# Designing an antibody Fv against a Tistrella mobilis DUF6916 protein

The starting design is an antibody Fv that sits against a DUF6916 family protein from Tistrella mobilis, with loops from both VH and VL touching the target. Every structure and outcome here comes from prediction, and no binding was measured.

Target sequence: MQPDTRTFAIPSASDFESALGTTFVVPGETPDAPIEILTLRRVERRKPSPPAFAEHFSLILRGSRTDVSIDPQMVLLEHETLGVLHLFMSPFGLTPEGLVRYQIVFA

Starting design: VH: EVKLQESGGGLVQPGGSLKLSCATSGFTFSDYFMYWVRQTPEKRLEWVAYISTEGSATYYPDTVKGRFTISRDNAKNTLYLQMSRLKSEDTAMYYCAREDDYSPLDYWGQGTTVTVSS VL: DIVLTQSPSSLSASLGDTITITCHASQNVYDLLSWYQQKPGNIPKLLIYKASSLLTGVPSRFSGSGSGTGFTLTISSLQPEDIATYYCQQQYRRHHTFGGGTKLEIK

The two are predicted to dock like this:
Amino acid sequence: MQPDTRTFAIPSASDFESALGTTFVVPGETPDAPIEILTLRRVERRKPSPPAFAEHFSLILRGSRTDVSIDPQMVLLEHETLGVLHLFMSPFGLTPEGLVRYQIVFA
Amino acid sequence: EVKLQESGGGLVQPGGSLKLSCATSGFTFSDYFMYWVRQTPEKRLEWVAYISTEGSATYYPDTVKGRFTISRDNAKNTLYLQMSRLKSEDTAMYYCAREDDYSPLDYWGQGTTVTVSS
Amino acid sequence: DIVLTQSPSSLSASLGDTITITCHASQNVYDLLSWYQQKPGNIPKLLIYKASSLLTGVPSRFSGSGSGTGFTLTISSLQPEDIATYYCQQQYRRHHTFGGGTKLEIK
């Protein structure tokens, strides 16, 4: 039996790269009505500033709704293999079709 | 205008190898996830592989994992499928397709036929 | 993998009829389900994405509905050019599976 480390550790950039193209559910007030379903589109790695011990990367996620934009805040994200994450997420633009693009920055 | 064109299909014996290409134009290729989908003689549609925008993530169903390799050259706007150890059940029309940001496979190529028979 | 079961496998109807085709998912796929049309001798063509959104240029007599595990494609005022096989596909899980297809013929 493996310990469940998903609830206590932040995934690495490599962990997120393995999840490209997969969905993250932002739960709503009821289990059958999520606020959003986000698709992980990019993992952008940046060079770390000194001290160079922490990874510096961003996640770019695309929403699925044109009628919802989630304000900058901590959000719960449910994922099939990465488990439940609680991360600061902010909108930063729209697709041509009007879907919201979101960013999560790991410094 | 979005265009996708597959090539490289043909007749091959079991155990053989073949490399398919998909030339694309009319869109920013590097912004899109790309797919290979095949249609069997029984008309079933089967996902074969997909690849992320920069090629850092690739995925395969168990039926082809270890035998097929998807790749892309973003400088040439070209998608590839290297097929090895081909079996008769790999006989199909092979399509490349792109995934739109909000809709799945909105544009498909015309397909290239792969026939595996002795 | 998520299994999509389409019903019926084939269907014969008269011009002007309204018909429905169903797609059942073995797991919740939310609204991340698409419908494709493949006319005889042609390549597959996307009709509907996100369960109910019509792609630009698709006639309004086509409609989609459903969420979770149950989905329907409805074609009203059936026309001769609607002779085709119709496929559903889910894109919630990375193994983007297709339904087995529904062949539509017109009497």
């Amino acid at each position: 039996m493996q310990p469940d480390t998903r609830t206590f550790a932040i995934p690495s950039a490599s962990d997120f790269e393995s999840a490209l193209g997969t969905t993250f559910v932002v739960p709503g007030e009821t289990p059958d009505a999520p606020i959003e379903i986000l698709t992980l589109r990019r993992v952008e790695r940046r060079k770390p500033s000194p001290p160079a011990f922490a990874e510096h990367f961003s996640l770019i996620l695309r929403g699925s709704r044109t009628d919802v934009s989630i304000d900058p805040q901590m959000v719960l994200l449910e994922h099939e293999t990465l488990g439940v994450l609680h991360l600061f997420m902010s909108p930063f633009g729209l697709t041509p079709e009007g879907l919201v693009r979101y960013q999560i920055v790991f410094a | 205008e979005v265009k996708l064109q597959e090539s490289g299909g043909g007749l091959v014996q079991p155990g053989g190898s073949l490399k398919l290409s998909c030339a694309t134009s009319g869109f920013t290729f590097s912004d899109y996830f790309m797919y290979w989908v095949r249609q069997t003689p029984e008309k079933r549609l089967e996902w074969v592989a997909y690849i992320s925008t920069e090629g850092s993530a690739t995925y395969y169903p168990d039926t082809v994992k270890g035998r097929f390799t998807i790749s892309r050259d973003n400088a040439k706007n070209t998608l590839y499928l290297q097929m090895s150890r081909l079996k008769s059940e790999d006989t199909a029309m092979y399509y490349c397709a792109r995934e739109d940001d909000y809709s799945p496979l909105d544009y498909w190529g015309q397909g290239t036929t792969v026939t595996v028979s002795s | 993998d998520i299994v999509l079961t389409q019903s019926p496998s084939s269907l014969s109807a008269s011009l002007g009829d309204t018909i429905t085709i169903t797609c059942h998912a073995s797991q919740n796929v939310y609204d991340l389900l698409s419908w494709y049309q493949q006319k005889p001798g042609n390549i597959p063509k996307l009709l509907i994405y996100k369960a109910s959104s019509l792609l630009t240029g698709v006639p309004s007599r086509f409609s989609g509905s459903g969420s979770g595990t149950g989905f329907t494609l409805t074609i009203s005022s059936l026309q001769p050019e609607d002779i085709a096989t119709y496929y559903c596909q889910q894109q919630y899980r990375r193994h983007h599976t297709f339904g087995g297809g529904t062949k539509l013929e017109i009497k």

Numbering is sequential along each chain. Binder residues carry a VH or VL prefix, and other numbered residues are the target's. VH lies across L20, R41 and E97, while VL covers T23, I37 and E80. Each variant is compared with the template, the best design so far.

## 1. VH E54L

Problem: VH E54, in CDR-H2, has no steady target contact. Would leucine loosen the predicted grip?

Solution: Yes, the modelled grip loosens, and no reliable pose emerges. The negative charge may matter because R42 lies nearby.

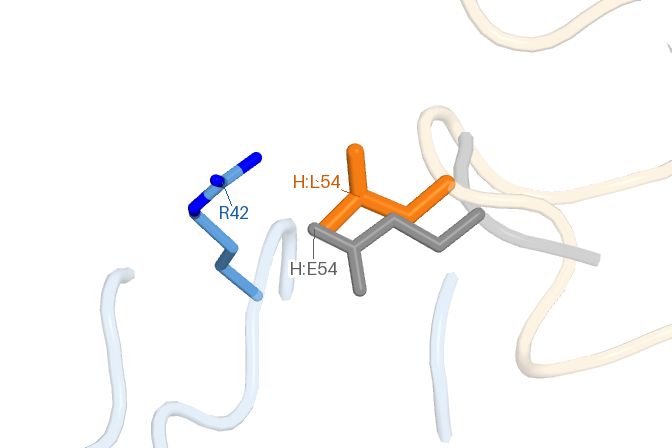
VH E54L near R42, with the old side chain gray, the new one orange and target residues blue. Dashes in these pictures mark polar contacts in a single prediction; the text counts only contacts that most of the models share.

## 2. VH F33W

Problem: VH F33, in CDR-H1, rests against L20, G21 and R41. Does tryptophan reduce predicted binding?

Solution: Yes, sharply. The pose becomes uncertain, perhaps because the double ring is too large for this space.

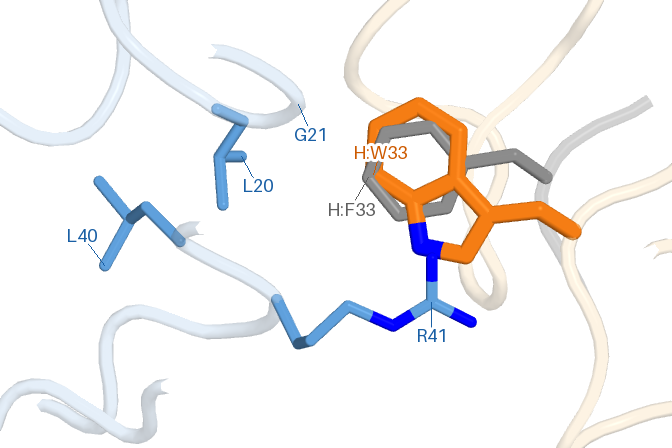
VH F33W with L20, G21 and R41.

## 3. VH Y102I

Problem: VH Y102, in CDR-H3, lies against E97 and L99. Would isoleucine be preferred?

Solution: No, predicted binding is about equal, so the template stays. Isoleucine touches the same residues, suggesting that nonpolar bulk is enough.

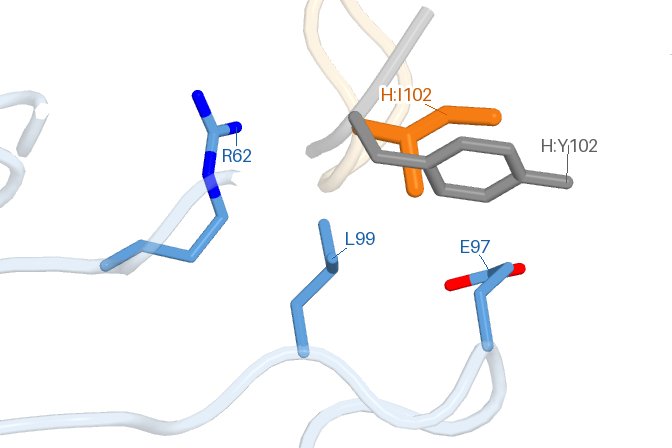
VH Y102I with R62, E97 and L99.

## 4. VH F33E

Problem: Glutamate replaces the VH F33 ring beside L20, G21 and R41. Should this be avoided?

Solution: Yes, predicted binding drops steeply, with no dependable pose. A possible charge pair with R41 apparently cannot replace the ring's packing.

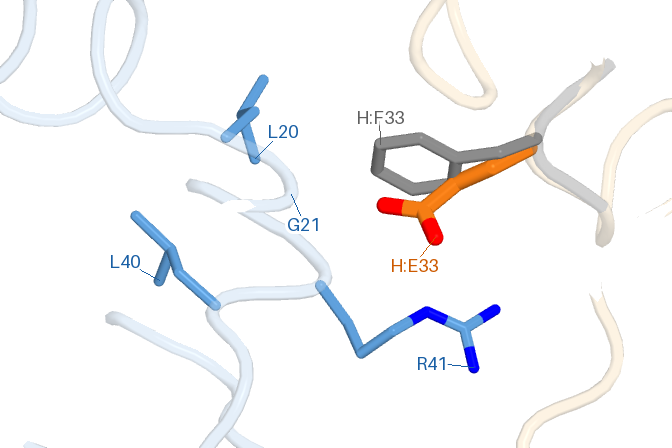
VH F33E with L20, G21 and R41.

## 5. VL Q91E

Problem: VL Q91, in CDR-L3, only grazes T23. Would glutamate cost the design any grip?

Solution: No, the computed grip is about the same, and the template stays. Glutamate also just brushes T23, probably too peripheral for its charge to matter.

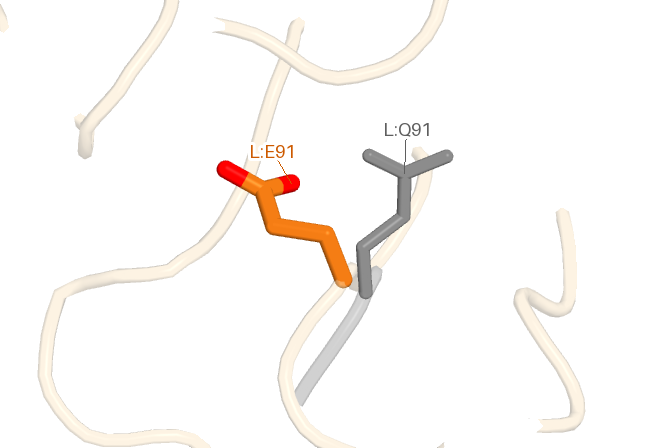
VL Q91E, with no target residue close enough to draw.

## 6. VH F33Y

Problem: Tyrosine adds a hydroxyl to VH F33, the ring contacting L20, G21 and R41. Does it reduce binding?

Solution: Yes, predicted binding falls, though less than with tryptophan or glutamate. The pose is again uncertain. The site seems to suit a nonpolar ring of phenylalanine's size.

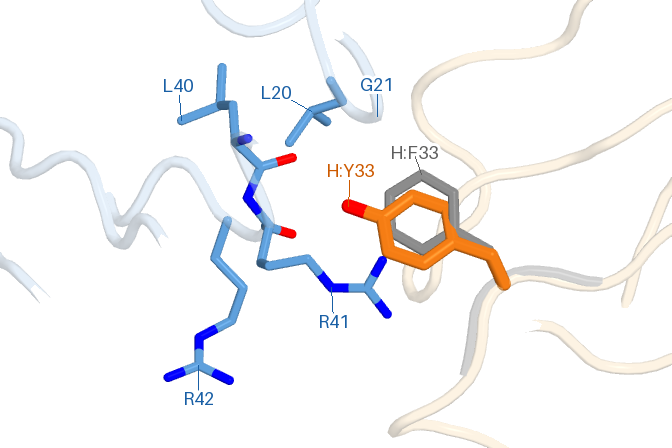
VH F33Y laid onto the template's pose, with L20, G21, R41 and R42.

## 7. VH A57I

Problem: VH A57, in CDR-H2, touches L20. Would the larger isoleucine engage the target better?

Solution: No, the template is predicted to bind better. The variant finds no convincing pose, possibly because its branched side chain crowds L20.

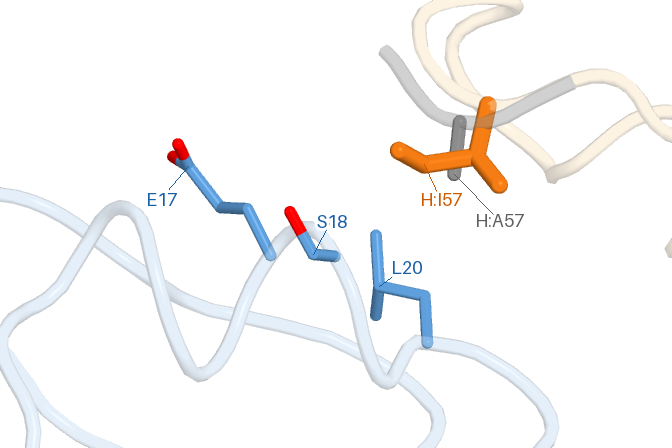
VH A57I with E17, S18 and L20.

## 8. VL Y92F

Problem: VL Y92, in CDR-L3, packs against T23 and hydrogen-bonds to it through its own backbone. Should phenylalanine be avoided?

Solution: No, it boosts predicted binding and becomes the template. The ring keeps the T23 contacts and also meets V25. Shedding the hydroxyl may suit this largely nonpolar patch.

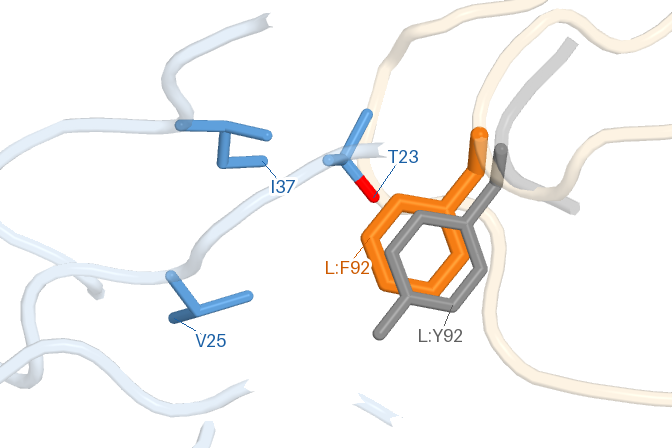
VL Y92F with T23, V25 and I37.

## 9. VH S52W

Problem: VH S52, in CDR-H2, sits against L20. Would tryptophan loosen the grip?

Solution: Yes, the predicted grip loosens greatly, and no trustworthy pose remains. A space that fits serine probably cannot take so much bulk.

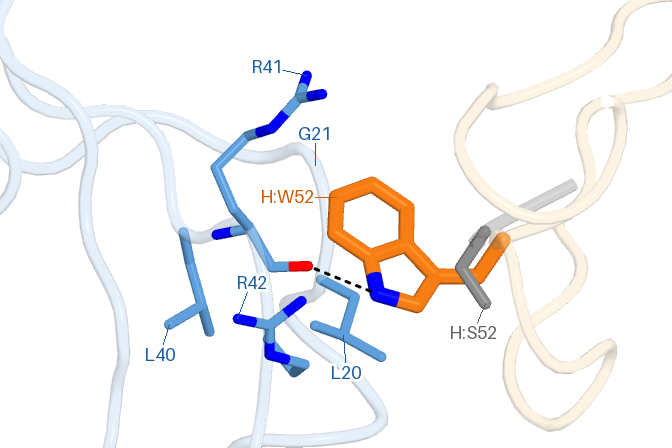
VH S52W with L20, G21, R41 and R42.

## 10. VH A57G

Problem: Glycine removes the methyl group of VH A57, which touches L20. Does that reduce binding?

Solution: No, predicted binding increases, and the mutation joins the template. Glycine only skims E17 and L20, while VH Y50 gains a hydrogen bond to the L20 backbone. Since isoleucine did worse, extra room or flexibility may help the loop settle.

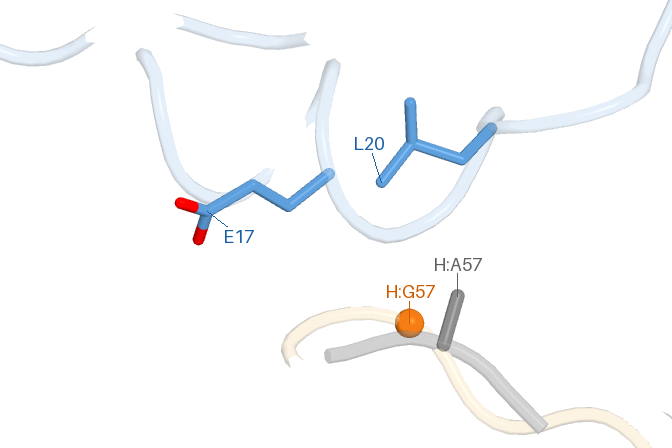
VH A57G with E17 and L20.

## 11. VL R94P

Problem: VL R94, in CDR-L3, hydrogen-bonds to the S18 backbone and lies against T22. Would proline be preferred?

Solution: No, the model favors the template. Proline keeps the T22 contact but cannot donate a hydrogen bond, a likely cause. VH Y59 also loses a bond to the E17 backbone.

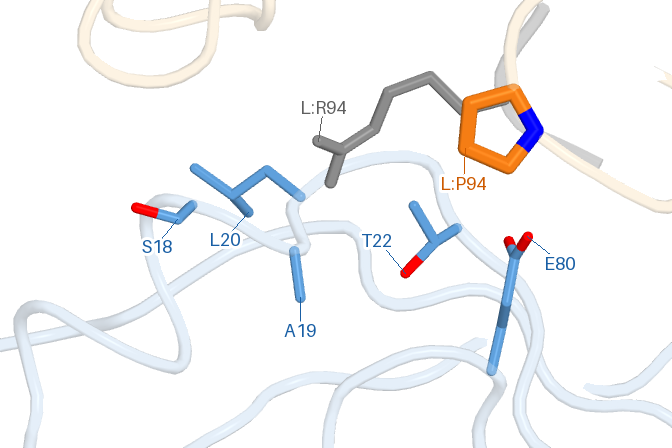
VL R94P with S18, L20 and T22.

## 12. VL R94Y

Problem: Tyrosine replaces VL R94, which contacts T22 and the S18 backbone. Should it be avoided?

Solution: Yes, predicted binding drops. Tyrosine touches T22, H79 and E80, but the wider packing apparently does not repay the lost bond to S18.

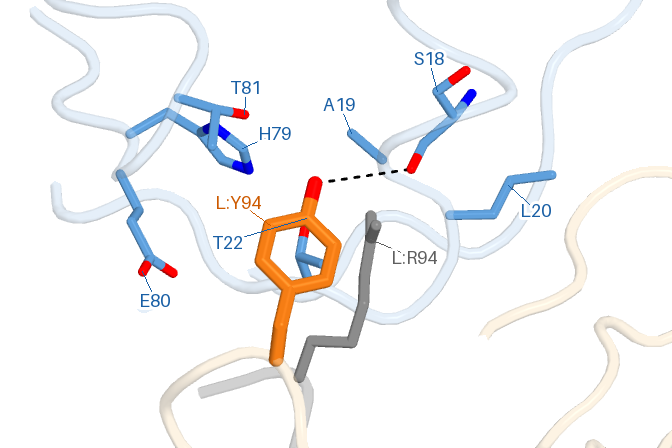
VL R94Y with S18, T22, H79 and E80.

## 13. VL R93K

Problem: VL R93, in CDR-L3, packs against E80 and forms a salt bridge with it. Would lysine loosen the grip?

Solution: Yes, the modelled grip weakens. Lysine keeps the charge but hardly reaches E80, so arginine's length and broad tip probably matter.

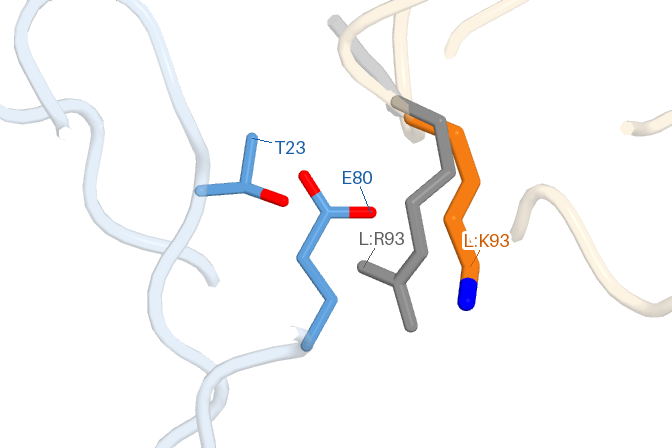
VL R93K with T23 and E80.

## 14. VL F92T

Problem: VL F92 covers T23 and V25, with a backbone hydrogen bond to T23. Does threonine reduce binding?

Solution: Yes, predicted binding falls heavily, and the pose is uncertain. A short polar side chain probably leaves this patch uncovered.

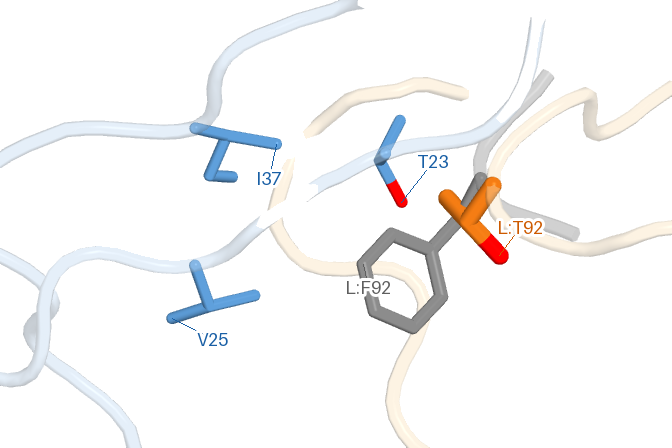
VL F92T with T23, V25 and I37.

## 15. VL F92Y

Problem: VL F92, against T23 and V25, reverts to tyrosine in a template now carrying VH A57G. Would that be preferred?

Solution: No, the template is expected to bind better. Tyrosine makes the same contacts, V25 included, so they do not explain the difference. The hydroxyl may be costly to bury.

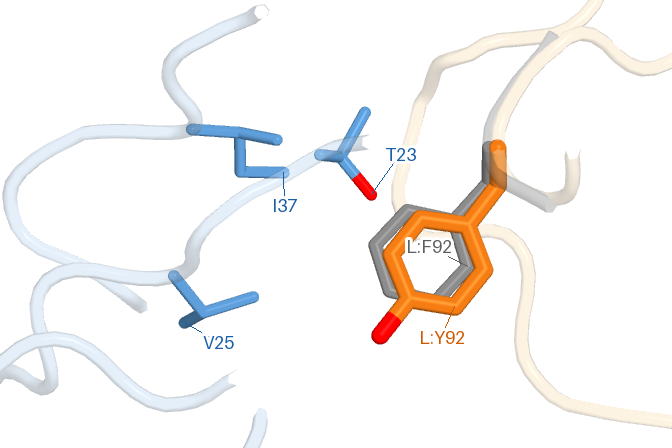
VL F92Y with T23, V25 and I37.

## 16. VH Y50F

Problem: VH Y50, in CDR-H2, hydrogen-bonds to the L20 backbone. Should phenylalanine be avoided?

Solution: No, predicted binding improves, giving a new template. The ring now packs against L20, and VH S56 meets E17. VH F33 loses contact with L20, and VH Y59 loses its E17 bond and S18 packing. Nonpolar contact with L20 may be worth more than the hydroxyl's bond.

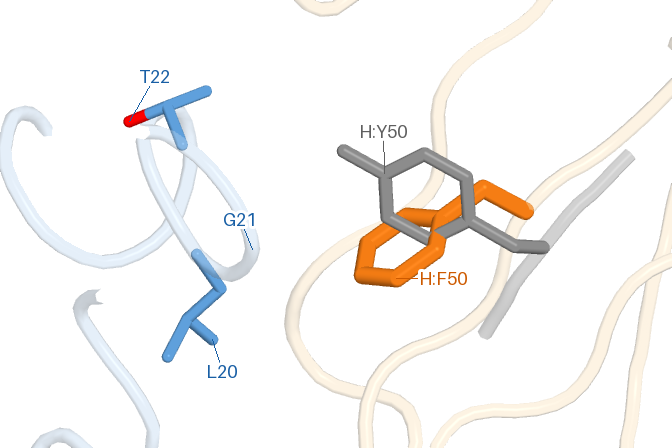
VH Y50F with L20, G21 and T22.

## 17. VL R94P

Problem: In this template, VL R94 touches T22 and hydrogen-bonds to the backbones of S18 and L20. Would proline loosen the grip here?

Solution: Yes, the predicted grip loosens again. Proline retains only T22. VH Y59 picks up bonds to the S18 and L20 backbones, while VH T53 loses its bond to R42. The exchange apparently cannot replace arginine.

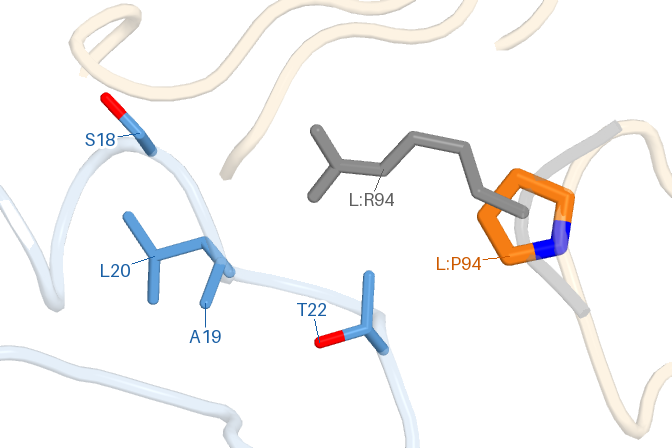
VL R94P with S18, L20 and T22.

## What this target wants

The best design carries VL Y92F, VH A57G and VH Y50F. It is predicted to bind far better than the start, with a confidently modelled interface.

Final design: VH: EVKLQESGGGLVQPGGSLKLSCATSGFTFSDYFMYWVRQTPEKRLEWVAFISTEGSGTYYPDTVKGRFTISRDNAKNTLYLQMSRLKSEDTAMYYCAREDDYSPLDYWGQGTTVTVSS VL: DIVLTQSPSSLSASLGDTITITCHASQNVYDLLSWYQQKPGNIPKLLIYKASSLLTGVPSRFSGSGSGTGFTLTISSLQPEDIATYYCQQQFRRHHTFGGGTKLEIK

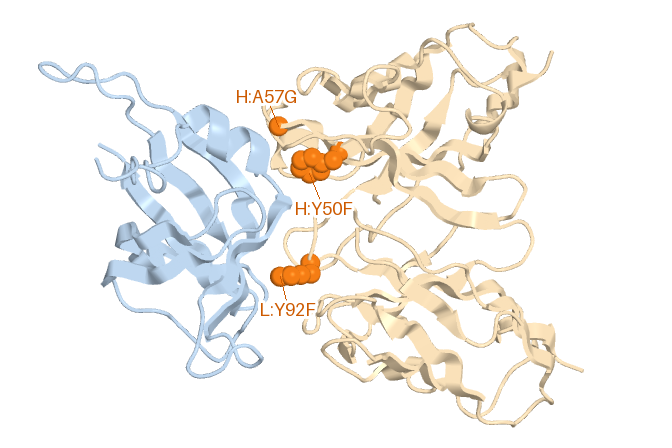
The final complex, with the target pale blue, the binder pale orange and side chains that differ from the start as orange spheres.

The predictions favor phenylalanine at VH 33 against G21 and R41, at VH 50 against L20, and at VL 92 against T23 and V25. Tyrosine does worse at all three. Near L20, they favor small residues, with serine at VH 52 and glycine at VH 57.

They also favor arginine at VL 93 for E80 and at VL 94 for the S18 and L20 backbones, along with VH E54, which ends up in a salt bridge with R42. VH D101 pairs with R41 and R101, and VL Y30 and VL L32 cover I37, though these positions were never varied. VH 102 tolerates isoleucine, and VL 91 tolerates glutamate.

The predictions argue against bulk at VH 52 or VH 57, tryptophan or glutamate at VH 33, leucine at VH 54, threonine at VL 92, and replacing either CDR-L3 arginine.